# A nanobody against a DUF192 domain

The target is a DUF192 domain-containing protein from unclassified Bacillota: MIWSTLVKPYPLNIFLIDDRGLEYLVATKVMIATKEQDRMNGLIGIEELPSYYGMLLYPCNAIHMRGVKFPIDVVYMDMNMQVVRVVRHINPGLTDEGHKNAYYTLELPADTIGFNPISMRMVYK

The starting binder is a nanobody, numbered sequentially along its chain: DVQLQASGGGSVQAGGSLRLSCVASQNILRFNAVGWYRQVPGSQRERVALILLGVPEYAGSVEGRFTISRDNAKNSIYLQMNNLKPEDSAVYYCRAPNYDGYWGQGTQVTVSS

A model of the two together, with the target as the first chain:
């Protein structure tokens, strides 16, 4: 784990919850990037993102993978933390235009999202 | 629409303390991010503190001196400001991300040297 280039992960259980109340655990440790430099840095400088780690970026409605060395899943959420777009397994070097209504962006290890998260809401415990 | 009303400002000597309060008109539990901002005339508003997912973050200029907290039962967020300096003088506002455009009147903090 390379702490010198990233915000420290915080122990939080992150779920996506559907309209029936079913919870899908997606992370148990989350880096939180709210300052502009931290959002711009993102995951640069890390060799991998371990299972159940994530990074939450706020405010953020688009991402790039320049300088990121591994694929990720990206979950875009509106101001109510409702999922409006997901991009699974985006490879290094690519960019994603995001979503005009996104305000929170959650980055997860590739292939963490094995279900349709659209309209689910992020909650934490 | 949720209204956030800041209060608790006033005048204090350098080195003193103040506690700001912000009361929401609706259930504040709906907000995953709440923060305090300040503005001096002629400058852009500066974020001084934020709680996101229960995790506080501070501007470097106030870290160690200010503490943000929230009380969900009272629909309130607070800013405890210790060891105040003249450069902390500003109008202070509270905000959640759902409410662009209207900041309200805020609460004036004046720190005398």
């Amino acid at each position: 784990m390379i702490w010198s280039t990233l915000v420290k992960p915080y122990p939080l259980n992150i779920f996506l919850i559907d309209d029936r109340g079913l919870e899908y655990l997606v992370a148990t440790k989350v880096m939180i990037a709210t300052k502009e430099q931290d959002r711009m840095n993102g995951l640069i400088g890390i060799e991998e993102l371990p299972s159940y780690y994530g990074m939450l970026l706020y405010p953020c409605n688009a991402i790039h993978m320049r300088g990121v060395k591994f694929p990720i899943d990206v979950v875009y959420m509106d101001m109510n933390m409702q999922v409006v777009r997901v991009v699974r397994h985006i490879n290094p070097g690519l960019t994603d235009e995001g979503h005009k209504n996104a305000y929170y962006t959650l980055e997860l290890p590739a292939d963490t999202i094995g279900f349709n998260p659209i309209s689910m809401r992020m909650v934490y415990k | 629409d949720v209204q956030l009303q800041a209060s608790g400002g006033g005048s204090v000597q350098a080195g003193g303390s103040l506690r700001l309060s912000c009361v929401a008109s609706q259930n504040i539990l709906r907000f995953n991010a709440v923060g305090w901002y300040r503005q001096v005339p002629g400058s852009q508003r500066e974020r001084v503190a934020l709680i996101l997912l229960g995790v506080p973050e501070y501007a470097g200029s106030v870290e160690g001196r200010f503490t943000i907290s929230r009380d969900n039962a009272k629909n309130s967020i607070y800013l405890q400001m210790n060891n105040l300096k003249p450069e902390d003088s500003a109008v202070y506002y509270c905000r959640a991300p759902n409410y662009d455009g209207y900041w309200g009147q805020g609460t004036q903090v004046t720190v005398s040297s």

The site is a largely hydrophobic patch of strands, including target I32, L56, Y58, M81, M122 and Y124, beside a polar loop carrying T34 and K35. The binder's CDR2 loop covers much of it, with CDR1 and CDR3 alongside. All structures and changes in binding are predictions, not measurements.

Each variant is compared with the baseline, the best design so far. Substitutions always refer to the binder.

## 1. A33Y, L50S, L52F

Under this variant, interaction with the target is predicted to be strongly disfavoured. Binder A33, L50 and L52 all originally rest against target Y58. Two aromatic rings may crowd that tyrosine while serine withdraws nonpolar surface, but no reliable complex emerges to show it. The starting design remains the baseline.

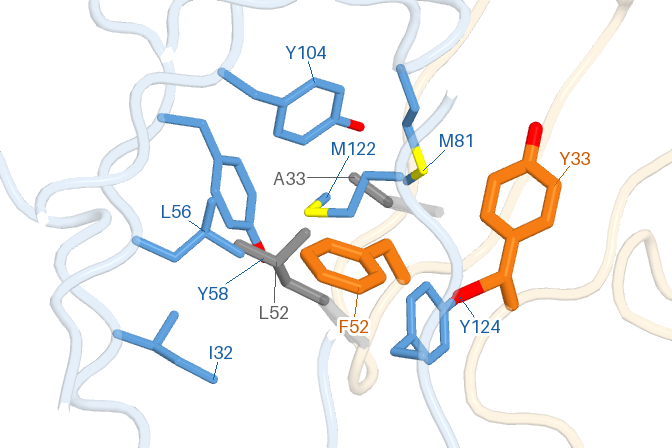
L52F and A33Y near target I32, L56 and Y58, with old side chains gray, new ones orange and target residues blue. Here and below, any dashes link polar atoms that lie close in one sampled model; some don't hold up in repeat predictions, and the text doesn't count them.

## 2. L53Y, G54L, V55L, E57L

Should these CDR2 substitutions be made, predicted recognition deteriorates sharply, and no dependable pose is found. In the baseline, binder L53 nestles among target L12, L56, M81, M122 and Y124, while V55 meets target Y10 and I32. Enlarging both, along with G54, may overfill the site. Leucine at 57 also cannot keep the glutamate's hydrogen bond to target T34.

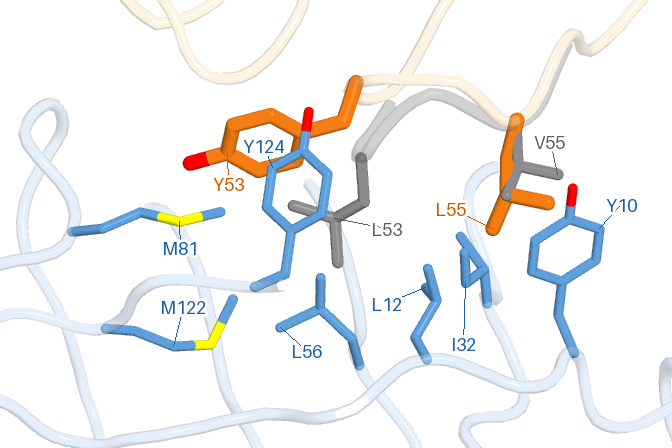
L53Y and V55L laid onto the baseline pose, near target Y10, L12, I32 and L56.

## 3. N32F, Y58W

Here is the call for N32F with Y58W: predicted binding is down. Binder F32 lies against target M81, as the asparagine did. Binder W58 only grazes target K35, losing the tyrosine's backbone hydrogen bond, and framework R47 loses a hydrogen bond to target T34. The added rings seem to cost polar contacts without finding new partners.

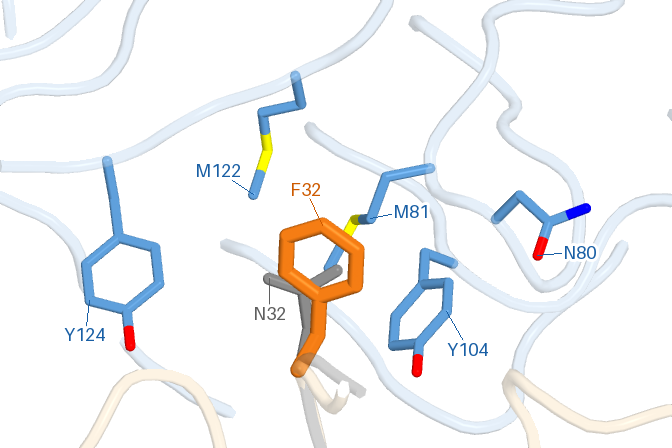
N32F near target N80, M81 and M122.

## 4. V55I, R95F, Y99N

The modelled grip of this variant tightens, and it becomes the baseline. Binder I55 offers a slightly larger hydrophobic side chain to the same partners, target Y10 and I32. In CDR3, F95 brushes target Y58 where arginine had no lasting contact, and position 99 stays clear of the target. These modest differences do not reveal which substitution matters.

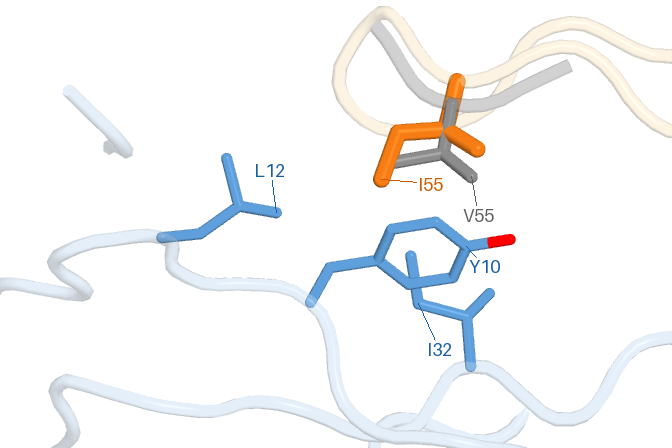
V55I beside target Y10, L12 and I32.

## 5. E57D, P97I, G101S

For complex formation, the predicted consequence of this trio is a large loss. Binder E57 hydrogen-bonds to target T34, though near the like charge of target D38, and P97 lies against target Y58 and Y103. Aspartate shortens the acid's reach and isoleucine removes proline's backbone constraint, either of which could unsettle this arrangement. The variant cannot be placed with confidence.

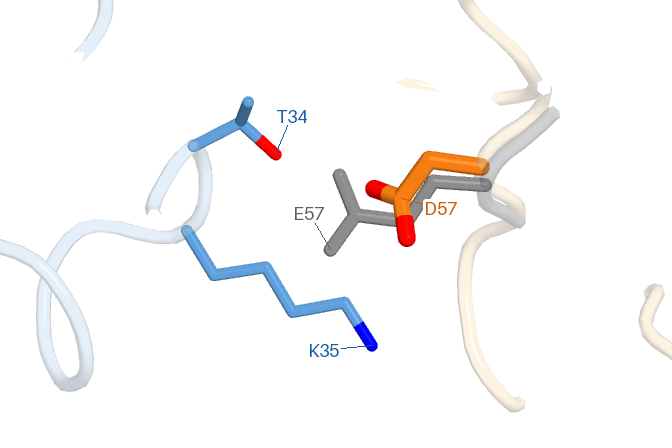
E57D laid onto the baseline pose, beside target T34 and K35.

## 6. L53F, F95R, P97G, N99Y

When these substitutions are introduced, the predicted complex is far weaker and its geometry uncertain. Positions 95 and 99 revert to their starting residues. Glycine removes the ring that binder P97 sets against target Y58 and Y103, while phenylalanine may fit poorly in the hydrophobic hollow that holds binder L53.

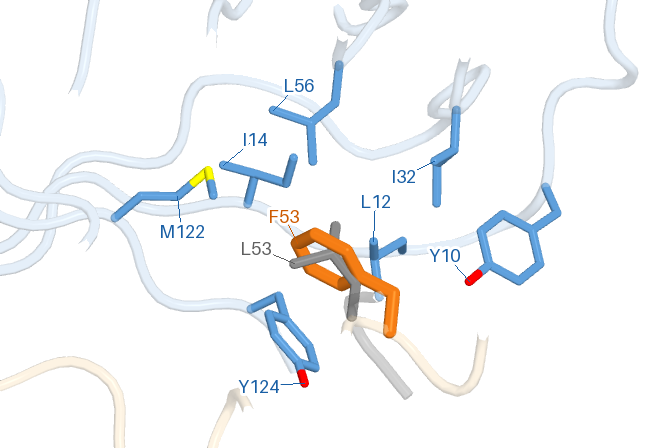
L53F among target L12, I32, L56, M122 and Y124.

## 7. P97I, G101S

Under this pair, interaction is predicted to be heavily disfavoured, with no trustworthy pose. The loss seen in variant 5 therefore does not require E57D. Binder G101 has no steady target contact, so disturbing P97's fit against the target tyrosines is one possible cause, though replacing glycine could also reshape CDR3.

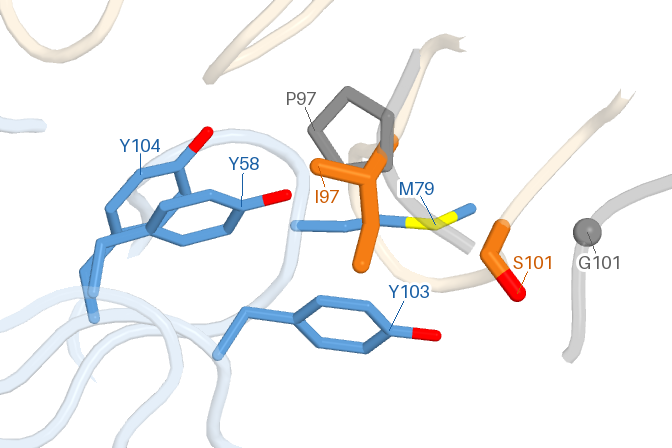
P97I and G101S laid onto the baseline pose, near target Y58, Y103 and Y104.

## 8. L53I, E57D, P97V, N99Y

Should this set be introduced, recognition is expected to deteriorate severely. Isoleucine keeps the size of binder L53 but branches nearer the backbone, which may not suit its hollow. The contacts of binder E57 with target T34, and of P97 with the tyrosines, are also at stake. Without a settled complex, these effects cannot be separated.

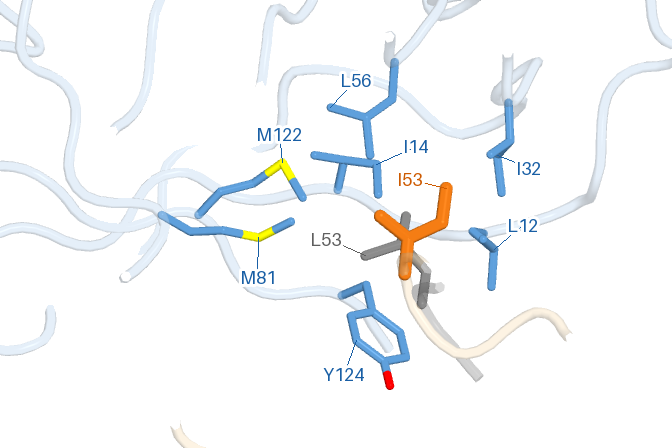
L53I laid onto the baseline pose, among target L12, L56, M81 and M122.

## 9. E57D, P97I

The call for this pair is that predicted binding falls steeply, again without a credible pose. Binder G101 is intact, so the loss does not require serine there either. P97I is common to variants 5, 7 and 9, suggesting that this baseline relies on its proline, although that substitution is never tested alone.

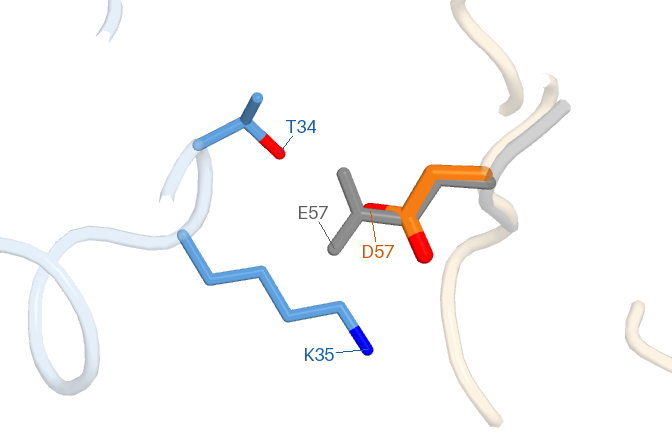
E57D laid onto the baseline pose, next to target T34 and K35.

## 10. A33L, E57H

The computed grip of this variant loosens greatly, leaving its placement unresolved. Binder A33 already reaches target Y58 with just a methyl group, so leucine may lack room. Histidine removes the charge near target D38, but may not reproduce the hydrogen bond from binder E57 to target T34.

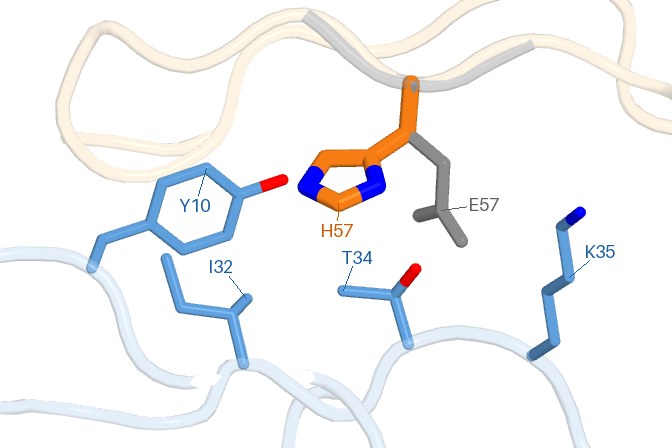
E57H laid onto the baseline pose, near target I32, T34 and K35.

## 11. L53F, P97T

The predicted consequence of L53F with P97T is a major loss, and no convincing complex forms. As in variant 6, a rigid aromatic ring replaces the well-surrounded binder L53 while P97 is removed. Threonine brings a hydroxyl to what was a nonpolar contact with target Y58 and Y103. Either change could be responsible.

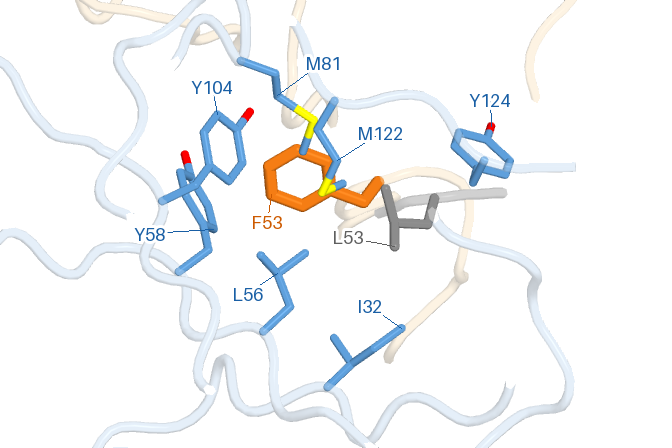
L53F laid onto the baseline pose, near target L56, M81, M122 and Y124.

## 12. L29S, E57D, P97I, G101S

When these are introduced together, the predicted complex is tighter, and this variant becomes the baseline. The binder shifts on the target. Its I97 now lies against target N80, and S101 hydrogen-bonds to N80 through both backbone and side chain. Binder D57 retains the bond to target T34, without the close approach to D38.

Unchanged residues find new partners too. Binder N32 hydrogen-bonds to the backbone of target M122, framework Y37 bonds to target Y58, and framework E63 forms a salt bridge with target K35. In exchange, binder L50 leaves target T34 and Y58, and L52 eases away from target I32.

Only L29S distinguishes this design from variant 5, so it makes the difference in this combination. Yet binder L29 had no steady contact, and S29 merely skims target Y124. The effect may be indirect, perhaps through the shape of CDR1.

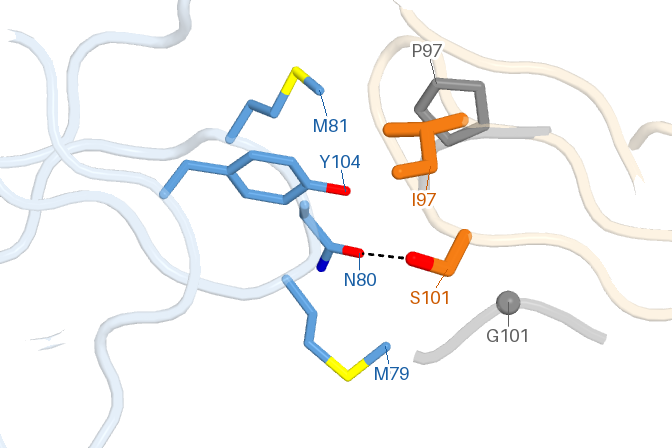
P97I and G101S near target M79, N80, M81 and Y104, with the old binder laid onto the new pose.

## 13. I55V, D57I, N99F

Under this variant, interaction is predicted to be disfavoured. Binder V55 keeps target Y10 and I32 as partners. Binder I57 touches target T34 and Y58 but cannot supply aspartate's hydrogen bond. Binder N99, which in the shifted baseline makes a backbone hydrogen bond to target R121, becomes a phenylalanine that only leans on it. Trading these bonds for nonpolar contact plausibly explains the decline.

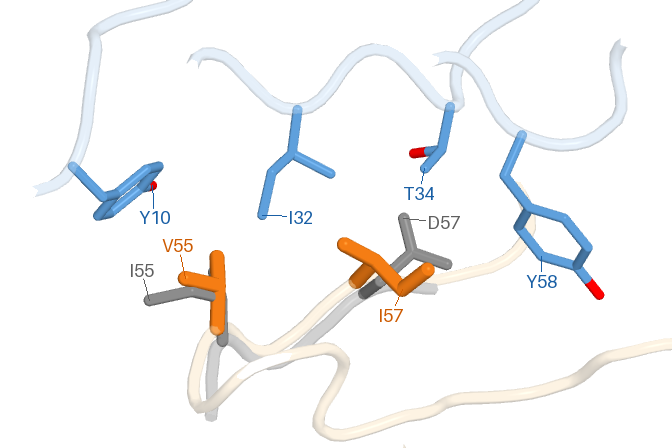
I55V and D57I near target Y10, I32, T34 and Y58.

## 14. D57Y, D100L

Should this pair be introduced, predicted recognition deteriorates drastically, with no reliable pose. Tyrosine is much bulkier than binder D57 and is unlikely to keep its bonding geometry with target T34. Binder D100 only grazes target N80, and leucine may be ill suited to that polar neighbourhood.

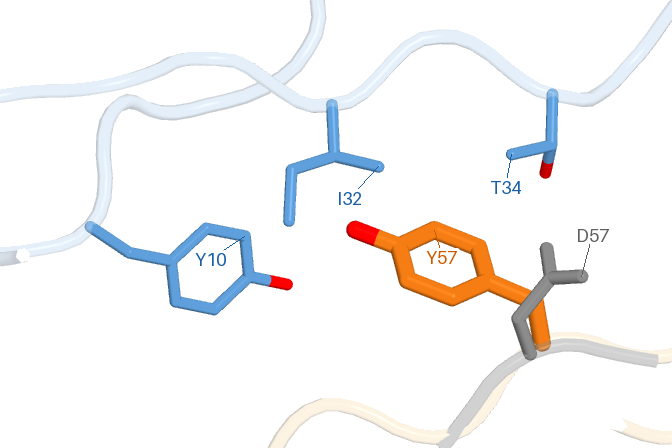
D57Y laid onto the baseline pose, near target Y10, I32 and T34.

## 15. I55V, D100G

Here the call is that predicted binding is up, and both substitutions enter the baseline. Binder V55 still meets target Y10 and I32, and G100 remains marginal to target N80. The new contact lies elsewhere, between binder I97 and target M81. Glycine may let CDR3 settle closer, although its contribution cannot be separated from valine's.

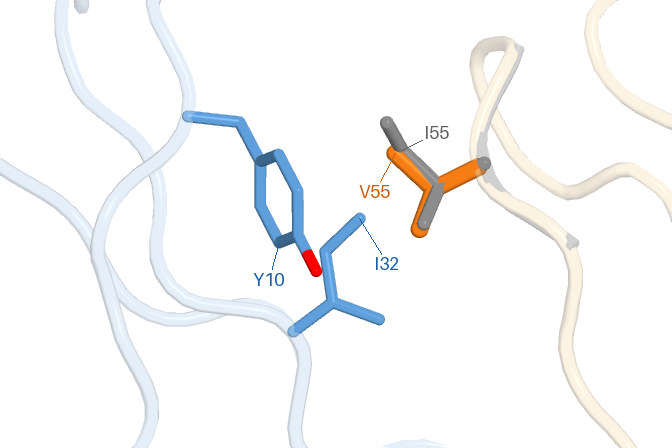
I55V beside target Y10 and I32.

## 16. F31I, L52Y, L53F, G54S

The expected grip of this variant loosens markedly, and its pose is indeterminate. Binder F31 and L52 touch the target only lightly in the baseline. Binder L53, however, sits against target L12, L56, M122 and Y124, and the backbone of G54 hydrogen-bonds to Y124. Two new rings and the loss of glycine may distort this closely fitted turn.

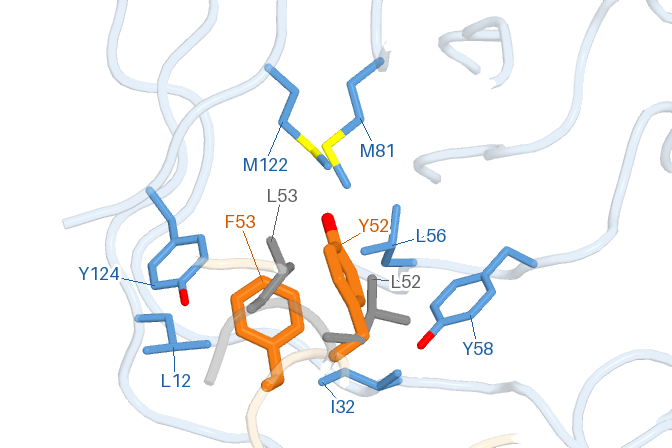
L53F and L52Y near target L12, L56, Y58 and M122.

## 17. N32S, L53N, G54A, D57S

The predicted consequence of these substitutions is a large loss, with no well-defined complex. Asparagine puts a polar amide into the hydrophobic seat of binder L53, and alanine restricts the backbone at 54. The serines may be too short to keep the bonds from binder N32 to target M122 and from binder D57 to target T34.

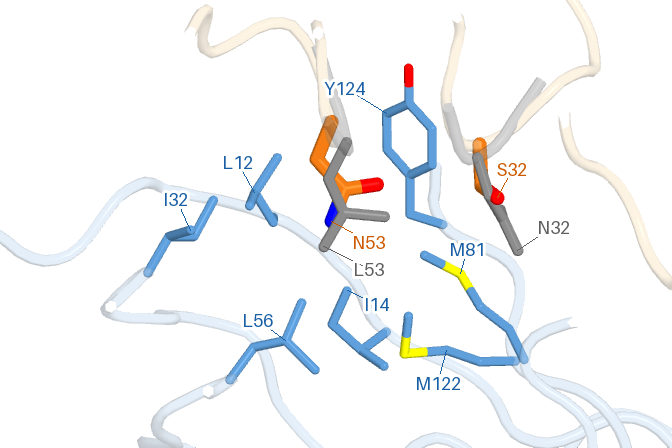
L53N and N32S laid onto the baseline pose, near target L12, L56, M81 and M122.

## The resulting design

Variant 15 is the best overall, with a confidently modelled interface and far better predicted binding than the start. It carries L29S, E57D, R95F, P97I, Y99N, D100G and G101S.

Its sequence is: DVQLQASGGGSVQAGGSLRLSCVASQNISRFNAVGWYRQVPGSQRERVALILLGVPDYAGSVEGRFTISRDNAKNSIYLQMNNLKPEDSAVYYCFAINNGSYWGQGTQVTVSS

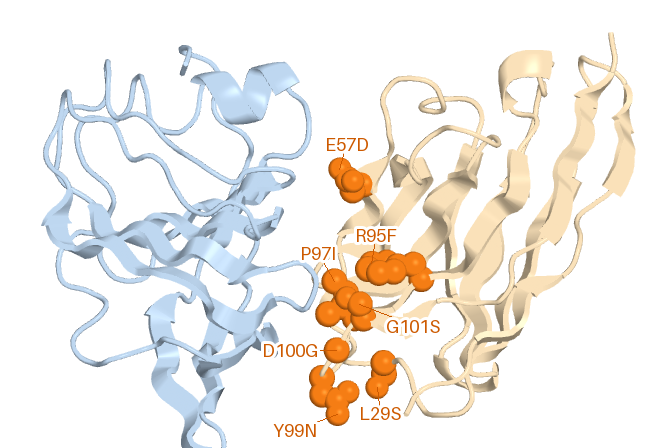
The final complex, with the target pale blue, the binder pale orange and side chains that differ from the start as orange spheres.

## What the target asks of a binder

The predictions favour a compact, aliphatic CDR2 tip: leucine at binder 53 against target L12, L56, M122 and Y124, glycine at 54, and valine or isoleucine at 55 against target Y10 and I32.

Around it they favour polar partners: an acid at binder 57, finally aspartate, for target T34, and N32 for the backbone of target M122. Framework Y37 and R47 engage target Y58, while E63 pairs with target K35. In CDR3, I97 covers target N80, M81 and Y104, and S101 bonds to M79 and N80, with glycine at 100. Isoleucine at 97 and serine at 101 are favoured only in designs that also carry S29.

The predictions discourage extra bulk at binder 33 and 52, replacing L53 or G54, and exchanging hydrogen bonds for hydrophobic surface. Because these substitutions were made in groups, the warnings apply most firmly to the combinations tried.